# Refining a minibinder against a Lachnellula oxidoreductase

The target is an oxidoreductase from the fungus Lachnellula, or possibly one domain of it. Its binding site combines an exposed β-strand with the largely hydrophobic faces of neighbouring helices. The binder is a 73-residue miniprotein. All structures and binding outcomes here are computed, and none has been tested by experiment.

Target sequence: MTDIKNSNDDPKTLRDDLLESFQVNVIGLVNTVSAFIGLVQQGTAKKVIAISSGMADTDMVNEVFLDIAAPYAISKAGVNMVMAKYNALYSKEGVLFMAICPGSVATSAQNPSTSDGLGALDSERLNDLGAKFASYAPNFKGPASPEESVGDIMRLVYKASLEKGDGGSFVSHLGTKRWF

Starting binder: SDEAFVEAIGEALEELIEENDIDDDVIIIEGLPQDDTGVQRIAVYDNDSDELYVLDVDYDDDDPRVPRYRRRR

Modelled complex:
């Protein structure tokens, strides 16, 4: 992932990463919802969840000084806004739209927090980030399996409803604003 | 194209829902970053059967594939 920091990277590389992240995470989401919005109105799809990231929470970014993976984080903030906008448009149709962070998930190669973003940092920066994360989430026991994360999400979504005020929300897989 | 992408997803989801008589579901959407193509992962969870179906759809491919779903736990 490209860092916003102006080091030896040219501005074109950062721009391309920003645009690609936006295309995949924001435009892709909008087009996907567009593809099935008719099914939602027929009453078949009742709840629509977009996978977001706690890296998109500015409060967490500022608490931890999280200075990596900015294009990804920016795009996931876009995901949050998309779900809020769909809630504003379709909540009276009885459809629940939520953005949910799955937590830290152990996957083969597709978790940006375990891939090139961390691998590009030197030892001192990795130790500093580790200390900040340990302070933020002292009970963190490492990444969950994908099955555990999906299970947590499904339990959260089962209990969620428009009546409870969950429409358009952005929460962790545990229903909180603590992302680890 | 965006129109072809939207149509392919819509058709795949309609087929999935009809073939499996899904009538109470949760749809979960995740964009997956790629070096050369974007992928949208769409999971459909059927509350009645406790089955999870997953489609992966290439977004930036000039020759989009018809999405195929598979059952996962």

In the starting model, the binder's first strand pairs with the target's strand through backbone hydrogen bonds to target K46, K47, I49 and I51. The binder's first helix lies against target N31, T32, A35, F36 and L39, while its second strand reaches target V24, G28, T32 and M154.

Substitutions always refer to the binder. Each variant is built on and compared with the reference, the best design so far, which is initially the starting binder.

## The first helix and the paired strand

According to the structural model, L13G with I29V greatly decreases binding to the target. In the reference, helix residue L13 and strand residue I29 both press against target F36, and I29 also meets target L29 and T32. The variant cannot be placed on the target with confidence. Glycine removes a side chain and tends to destabilize helices, making L13G a plausible cause, though the pair is not separated here.

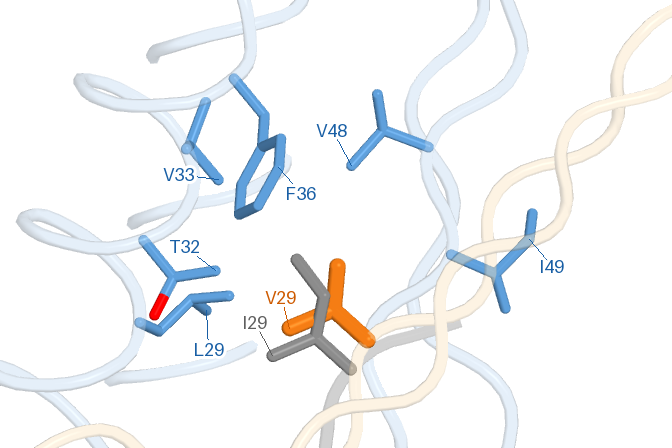
I29V near target L29, T32 and F36, with the old side chain in gray, the new one in orange and target residues in blue. The close-ups each come from a single predicted structure, whose polar contacts are dashed; only those that persist from model to model count as bonds in the text.

Owing to I9Y and D60Y, the predicted complex weakens sharply. I9 fits against target T32 and A35, whereas tyrosine reaches only A35 and the binder adopts a different pose. Loop position 60 has no stable target contact in either form. The aromatic ring may be too bulky for the space between the helices, but D60Y could contribute.

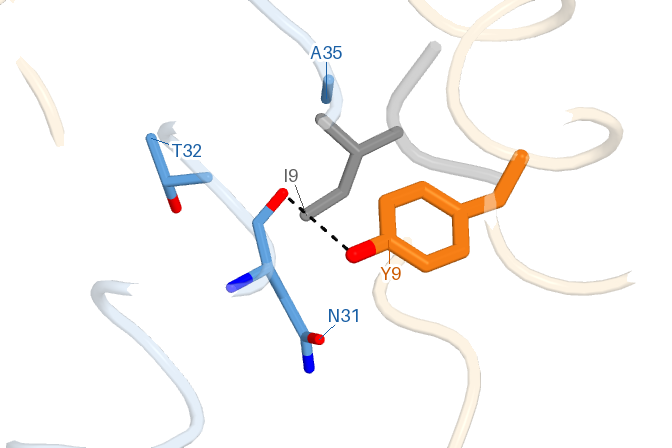
I9Y beside target N31, T32 and A35, with the old binder laid onto the new pose.

The next variant carries D25F and N47L, and its predicted affinity rises above the reference. At the start of the first strand, D25 offered a backbone hydrogen bond to target K46. Phenylalanine gives that up and rests on target L39 and V40, a nonpolar patch that probably suits a ring better than a charge. L47, in a loop, only grazes target A45 and M154.

Nearby contacts also shift: binder D24 bonds to the backbone of target A45, and binder Q40 trades its hydrogen bond to target V24 for bonds to G28 and T32. Both substitutions enter the reference.

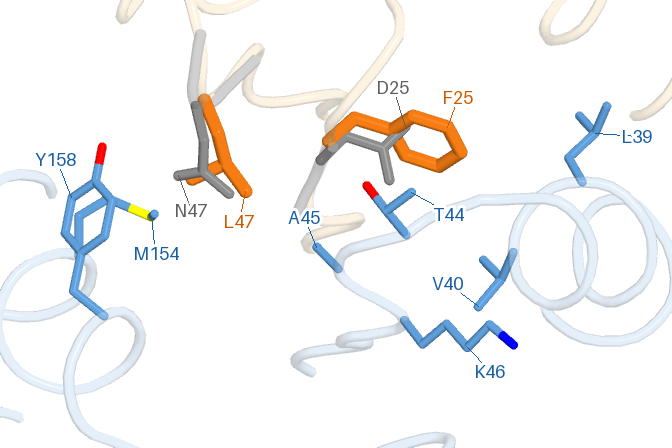
D25F and N47L among target L39, V40, A45, K46 and M154.

## Along the binder's sheet and its flanks

The combination of I27V, I28M and P64M is likely neutral for binding. V27 preserves isoleucine's contact with target F36 and the backbone bonds to target K47 and I49. M28 stays on target I49 but exchanges I51 for M154, and loop position 64 loses its contact with target Q23. The strand appears to tolerate these hydrophobic exchanges, and the reference is unchanged.

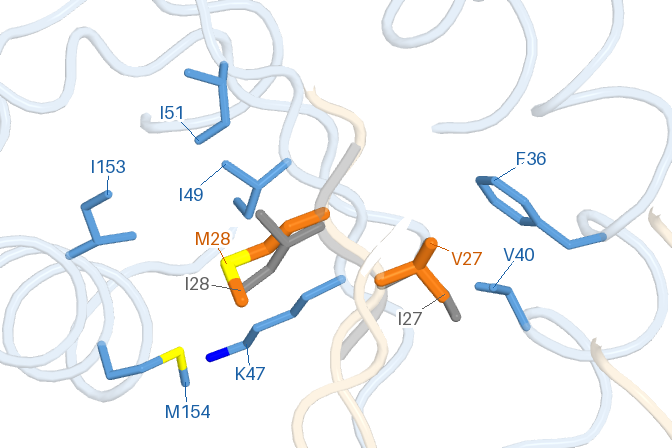
I27V and I28M with target F36, K47, I49, I51 and M154.

Computed ranking places F5K with Y45L about level with the reference. Lysine abandons the contact that F5, early in the helix, made with target N31. On the second strand, leucine covers target M154 as tyrosine did. Elsewhere, new contacts form, but binder D60 approaches the like-charged target E20. Neither aromatic ring seems essential, and neither substitution is kept.

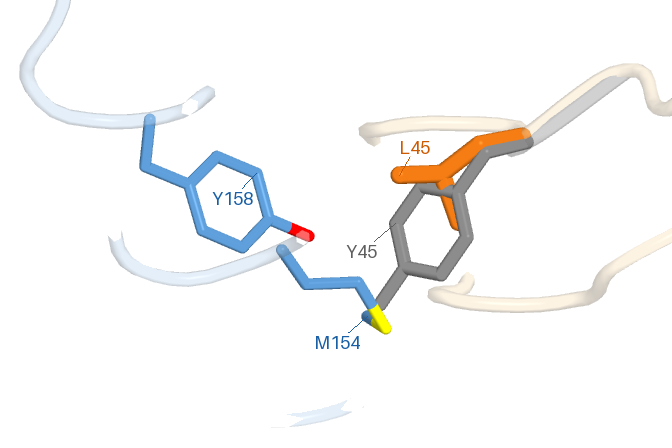
Y45L beside target M154 and Y158.

The I29M and L47M mutant should bind about as well as the reference. M29 retains the strand pairing and the contacts with target L29, T32 and F36, and extends to V33. M47 goes beyond leucine's glancing contacts to lie against target Y158, forming a backbone hydrogen bond with it. These additions bring no predicted gain and are set aside.

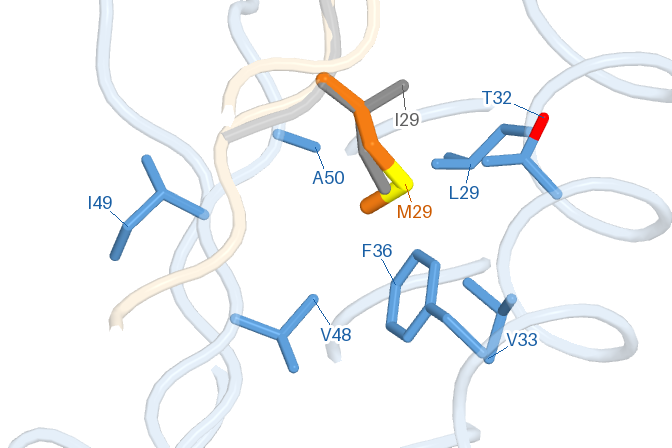
I29M among target L29, T32, V33 and F36.

In the model, I9V with D50L leaves binding essentially unaffected. Valine touches target A35, as isoleucine does in this reference, and position 50 on the third strand makes no lasting contact before or after. Set beside the tyrosine variant, this suggests that position 9 suits a compact aliphatic residue. The reference stands.

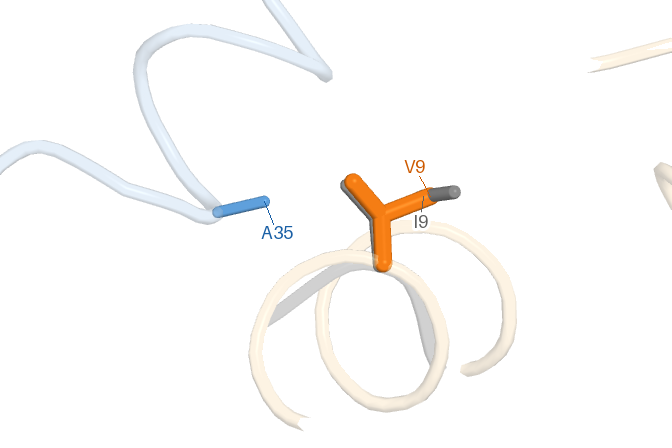
I9V next to target A35.

With E14D, Q34R and I42V, the predicted complex stays about as strong as before. The shorter D14 and V42 now only skim target L39 and T32, respectively. Position 34 exchanges contact with target M1 for a backbone hydrogen bond to target E20. Binder Q40 returns to target V24, and binder I9 and P33 gain contacts. Gains and losses may cancel, and nothing is carried forward.

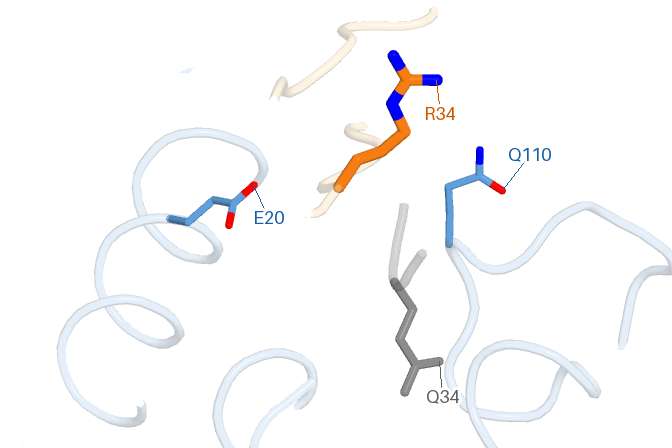
Q34R with target E20 and Q110, the old binder laid onto the new pose.

## The two ends of the paired strand

For the variant bearing D24A and L47M, computed affinity roughly matches the reference. Alanine cannot make the hydrogen bond that D24, just before the strand, formed with the backbone of target A45. M47 again engages target Y158, now joined by binder Y45. For a second time, contact with Y158 comes without a net benefit, so the reference remains.

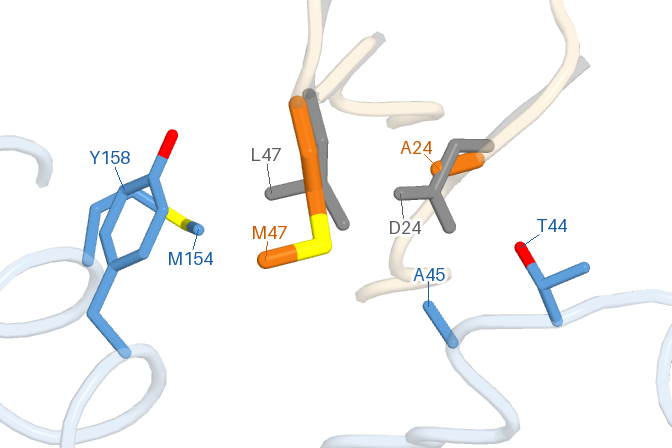
D24A and L47M with target T44, A45, M154 and Y158.

Together, F5M, I27V and P33I are likely beneficial for binding. M5 loses the contact with target N31, and V27 preserves isoleucine's interactions. At the strand's far end, P33 only brushed target Q110, while isoleucine settles against target E20, S21 and V24. This added packing is the most plausible source of the gain, although P33I is not tested alone. All three join the reference.

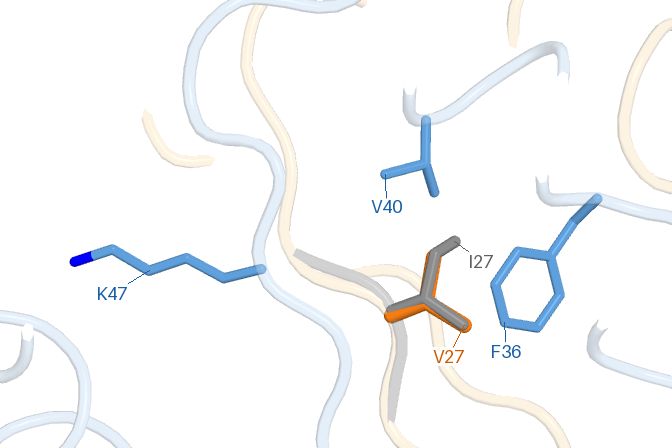
I27V beside target F36, V40 and K47.

The computed ranking puts F25Y with I42G below the reference. Tyrosine hydrogen-bonds to the backbone of target L39 but loses phenylalanine's packing on L39 and V40. Glycine removes the side chain that covered target T32 and may loosen the second strand. Binder Y59 also leaves target G28. Lost nonpolar contact at either substituted position could explain the decline, and both changes are dropped.

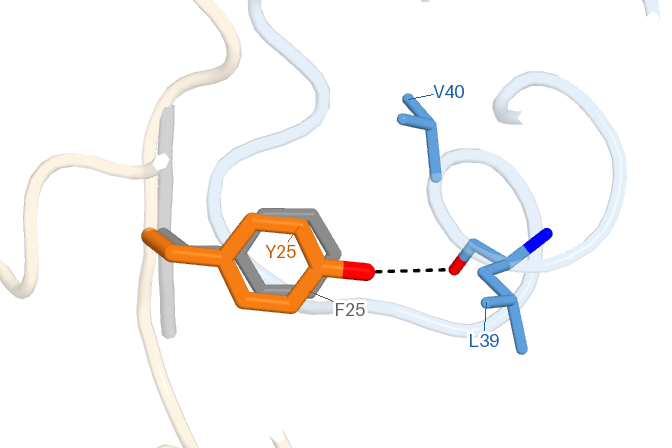
F25Y beside target L39 and V40.

The V27D and L52I mutant should bind less tightly than the reference. D27 keeps the backbone pairing and still touches target F36, while I52, on the third strand, just reaches target V150. Binder D50 loses a hydrogen bond to target Y158. The contacts change little, but burying a carboxylate against an aromatic ring is probably costly where isoleucine and valine both fit. The variant is discarded.

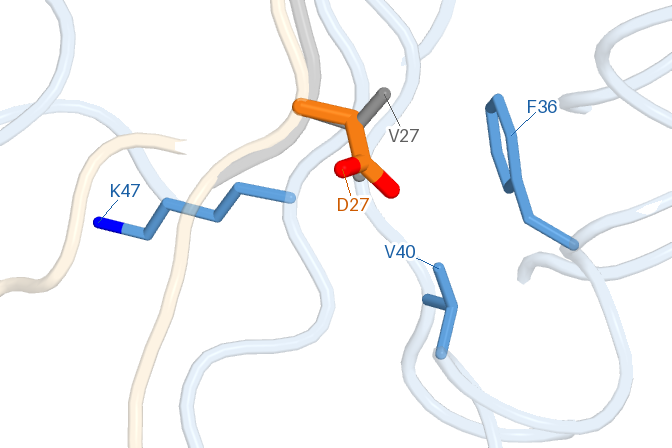
V27D with target F36, V40 and K47.

According to the model, D24N with D36G increases binding. N24 gives up the hydrogen bond to target A45 and lies against T44, and neighbouring binder D23 gains a backbone hydrogen bond with that same threonine. Binder F25 slips off target L39. G36, in another loop, makes only faint contact with target E20, where aspartate had no steady partner.

A better-seated loop may be responsible, or the removal of two negative charges from a very acidic binder. Both substitutions pass into the reference.

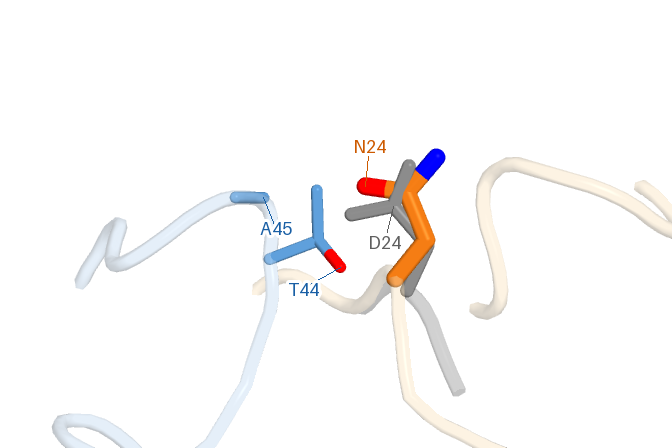
D24N next to target T44 and A45.

## The helical face and the adjoining strand

With N20E, I29V and G38R, the complex is predicted to hold much as before. Position 20, on the binder's helix, stays clear of the target. V29 preserves the strand pairing and contacts with target L29, T32 and F36. On the second strand, R38 lies along target E20 and V24, where glycine made only marginal contact with V24. The reference is retained.

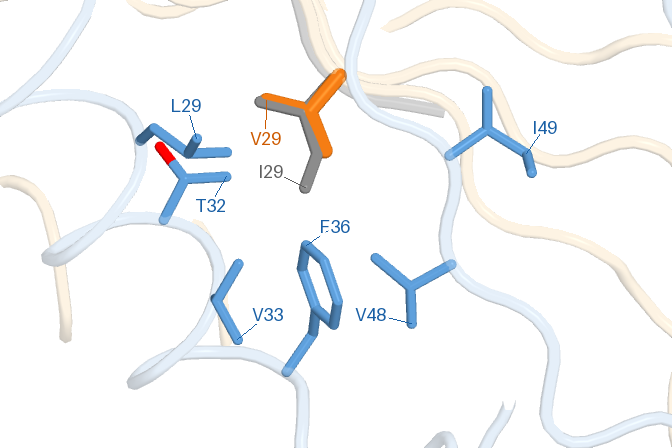
I29V with target L29, T32, F36 and I49.

The variant combining V6I and I29V has a predicted affinity similar to the reference. I6 meets target N31, S34 and A35 just as valine does, and V29 again keeps its contacts. Neither is adopted. The tolerance of V29 points to L13G as the likelier culprit in the first variant, although the surrounding sequence has since changed.

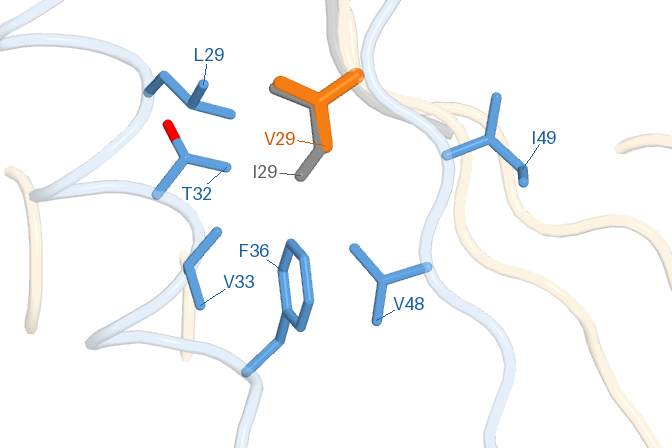
I29V among target L29, T32, V33 and F36.

V6I paired with R71V is probably neutral for binding. Here I6 touches target N31 and A35 but not S34, and binder I9 regains target T32. Position 71, on the fourth strand, has no steady target contact with either side chain. The extra carbon at position 6 seems to add little, and the reference is unchanged.

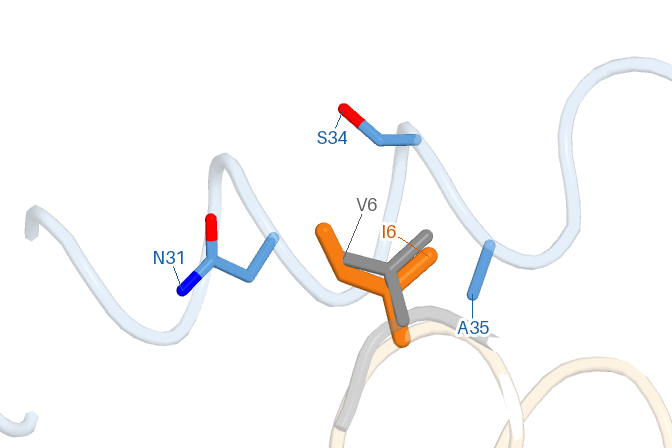
V6I beside target N31, S34 and A35.

Computed ranking sets V6I with I17L roughly alongside the reference. I6 again contacts target N31 and A35, and leucine takes over isoleucine's place on target L39. Binder N24 adds a hydrogen bond to target T44. The helix appears to accept such conservative exchanges without benefit, so they are not kept.

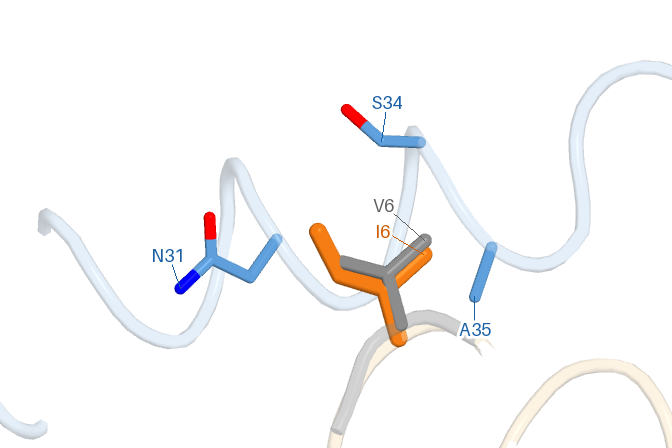
V6I with target N31, S34 and A35.

The D2A and F25H mutant should bind more weakly than the reference. A2 loses only a faint contact with target N31. Histidine skims several residues between target L39 and K47 without reproducing phenylalanine's packing on V40. Binder E14 and I17 also leave target L39, and binder Q40 loses its bond to target T32. As with tyrosine, a more polar ring may fit this patch poorly. The variant is not adopted.

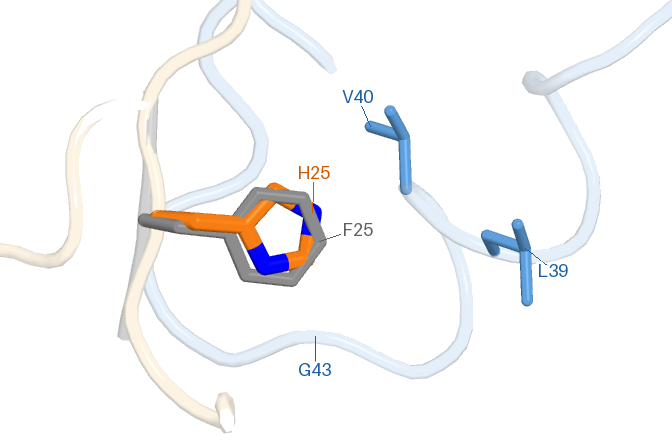
F25H near target L39, V40 and G43.

## What the target asks of a binder

The best design is the reference established by D24N and D36G, which also carries F5M, D25F, I27V, P33I and N47L. It ranks far above the starting binder, and its interface is predicted with confidence.

Final binder: SDEAMVEAIGEALEELIEENDIDNFVVIIEGLIQDGTGVQRIAVYDLDSDELYVLDVDYDDDDPRVPRYRRRR

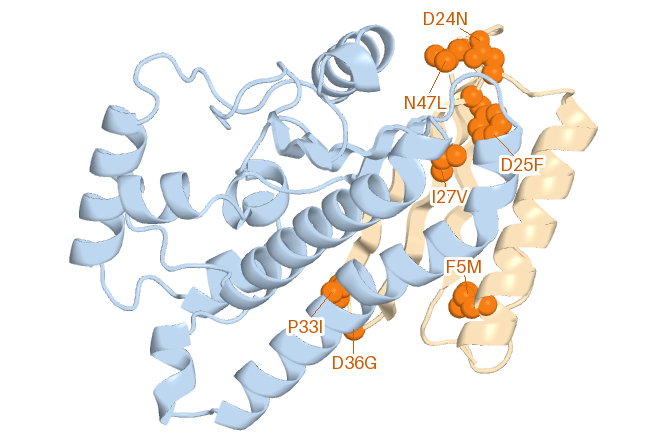
The whole final complex, with the target in pale blue, the binder in pale orange and side chains that differ from the start as orange spheres.

The predictions favor a hydrophobic strand whose backbone, at binder positions 27 and 29, pairs with target K47, I49 and I51. Valine or isoleucine suits both positions, and methionine also fits at 29. Binder L13 joins them around target F36, while binder V26 and I28 contact target V157 and I49. Flanking this core, the favored designs place phenylalanine at 25 on target V40, isoleucine at 33 on target E20 and V24, and asparagine at 24 beside target T44.

The models also favor aliphatic residues at helix positions 6, 9 and 17, facing target A35 and L39. On the second strand, binder Q40 supplies hydrogen bonds, I42 covers target T32, and tyrosine or leucine at 45 covers target M154.

They disfavor variants with glycine at 13 or 42, tyrosine at 9, aspartate at 27, or a more polar ring at 25, though each was tested alongside another substitution. Extra contacts alone, such as those with target Y158, bring no predicted advantage.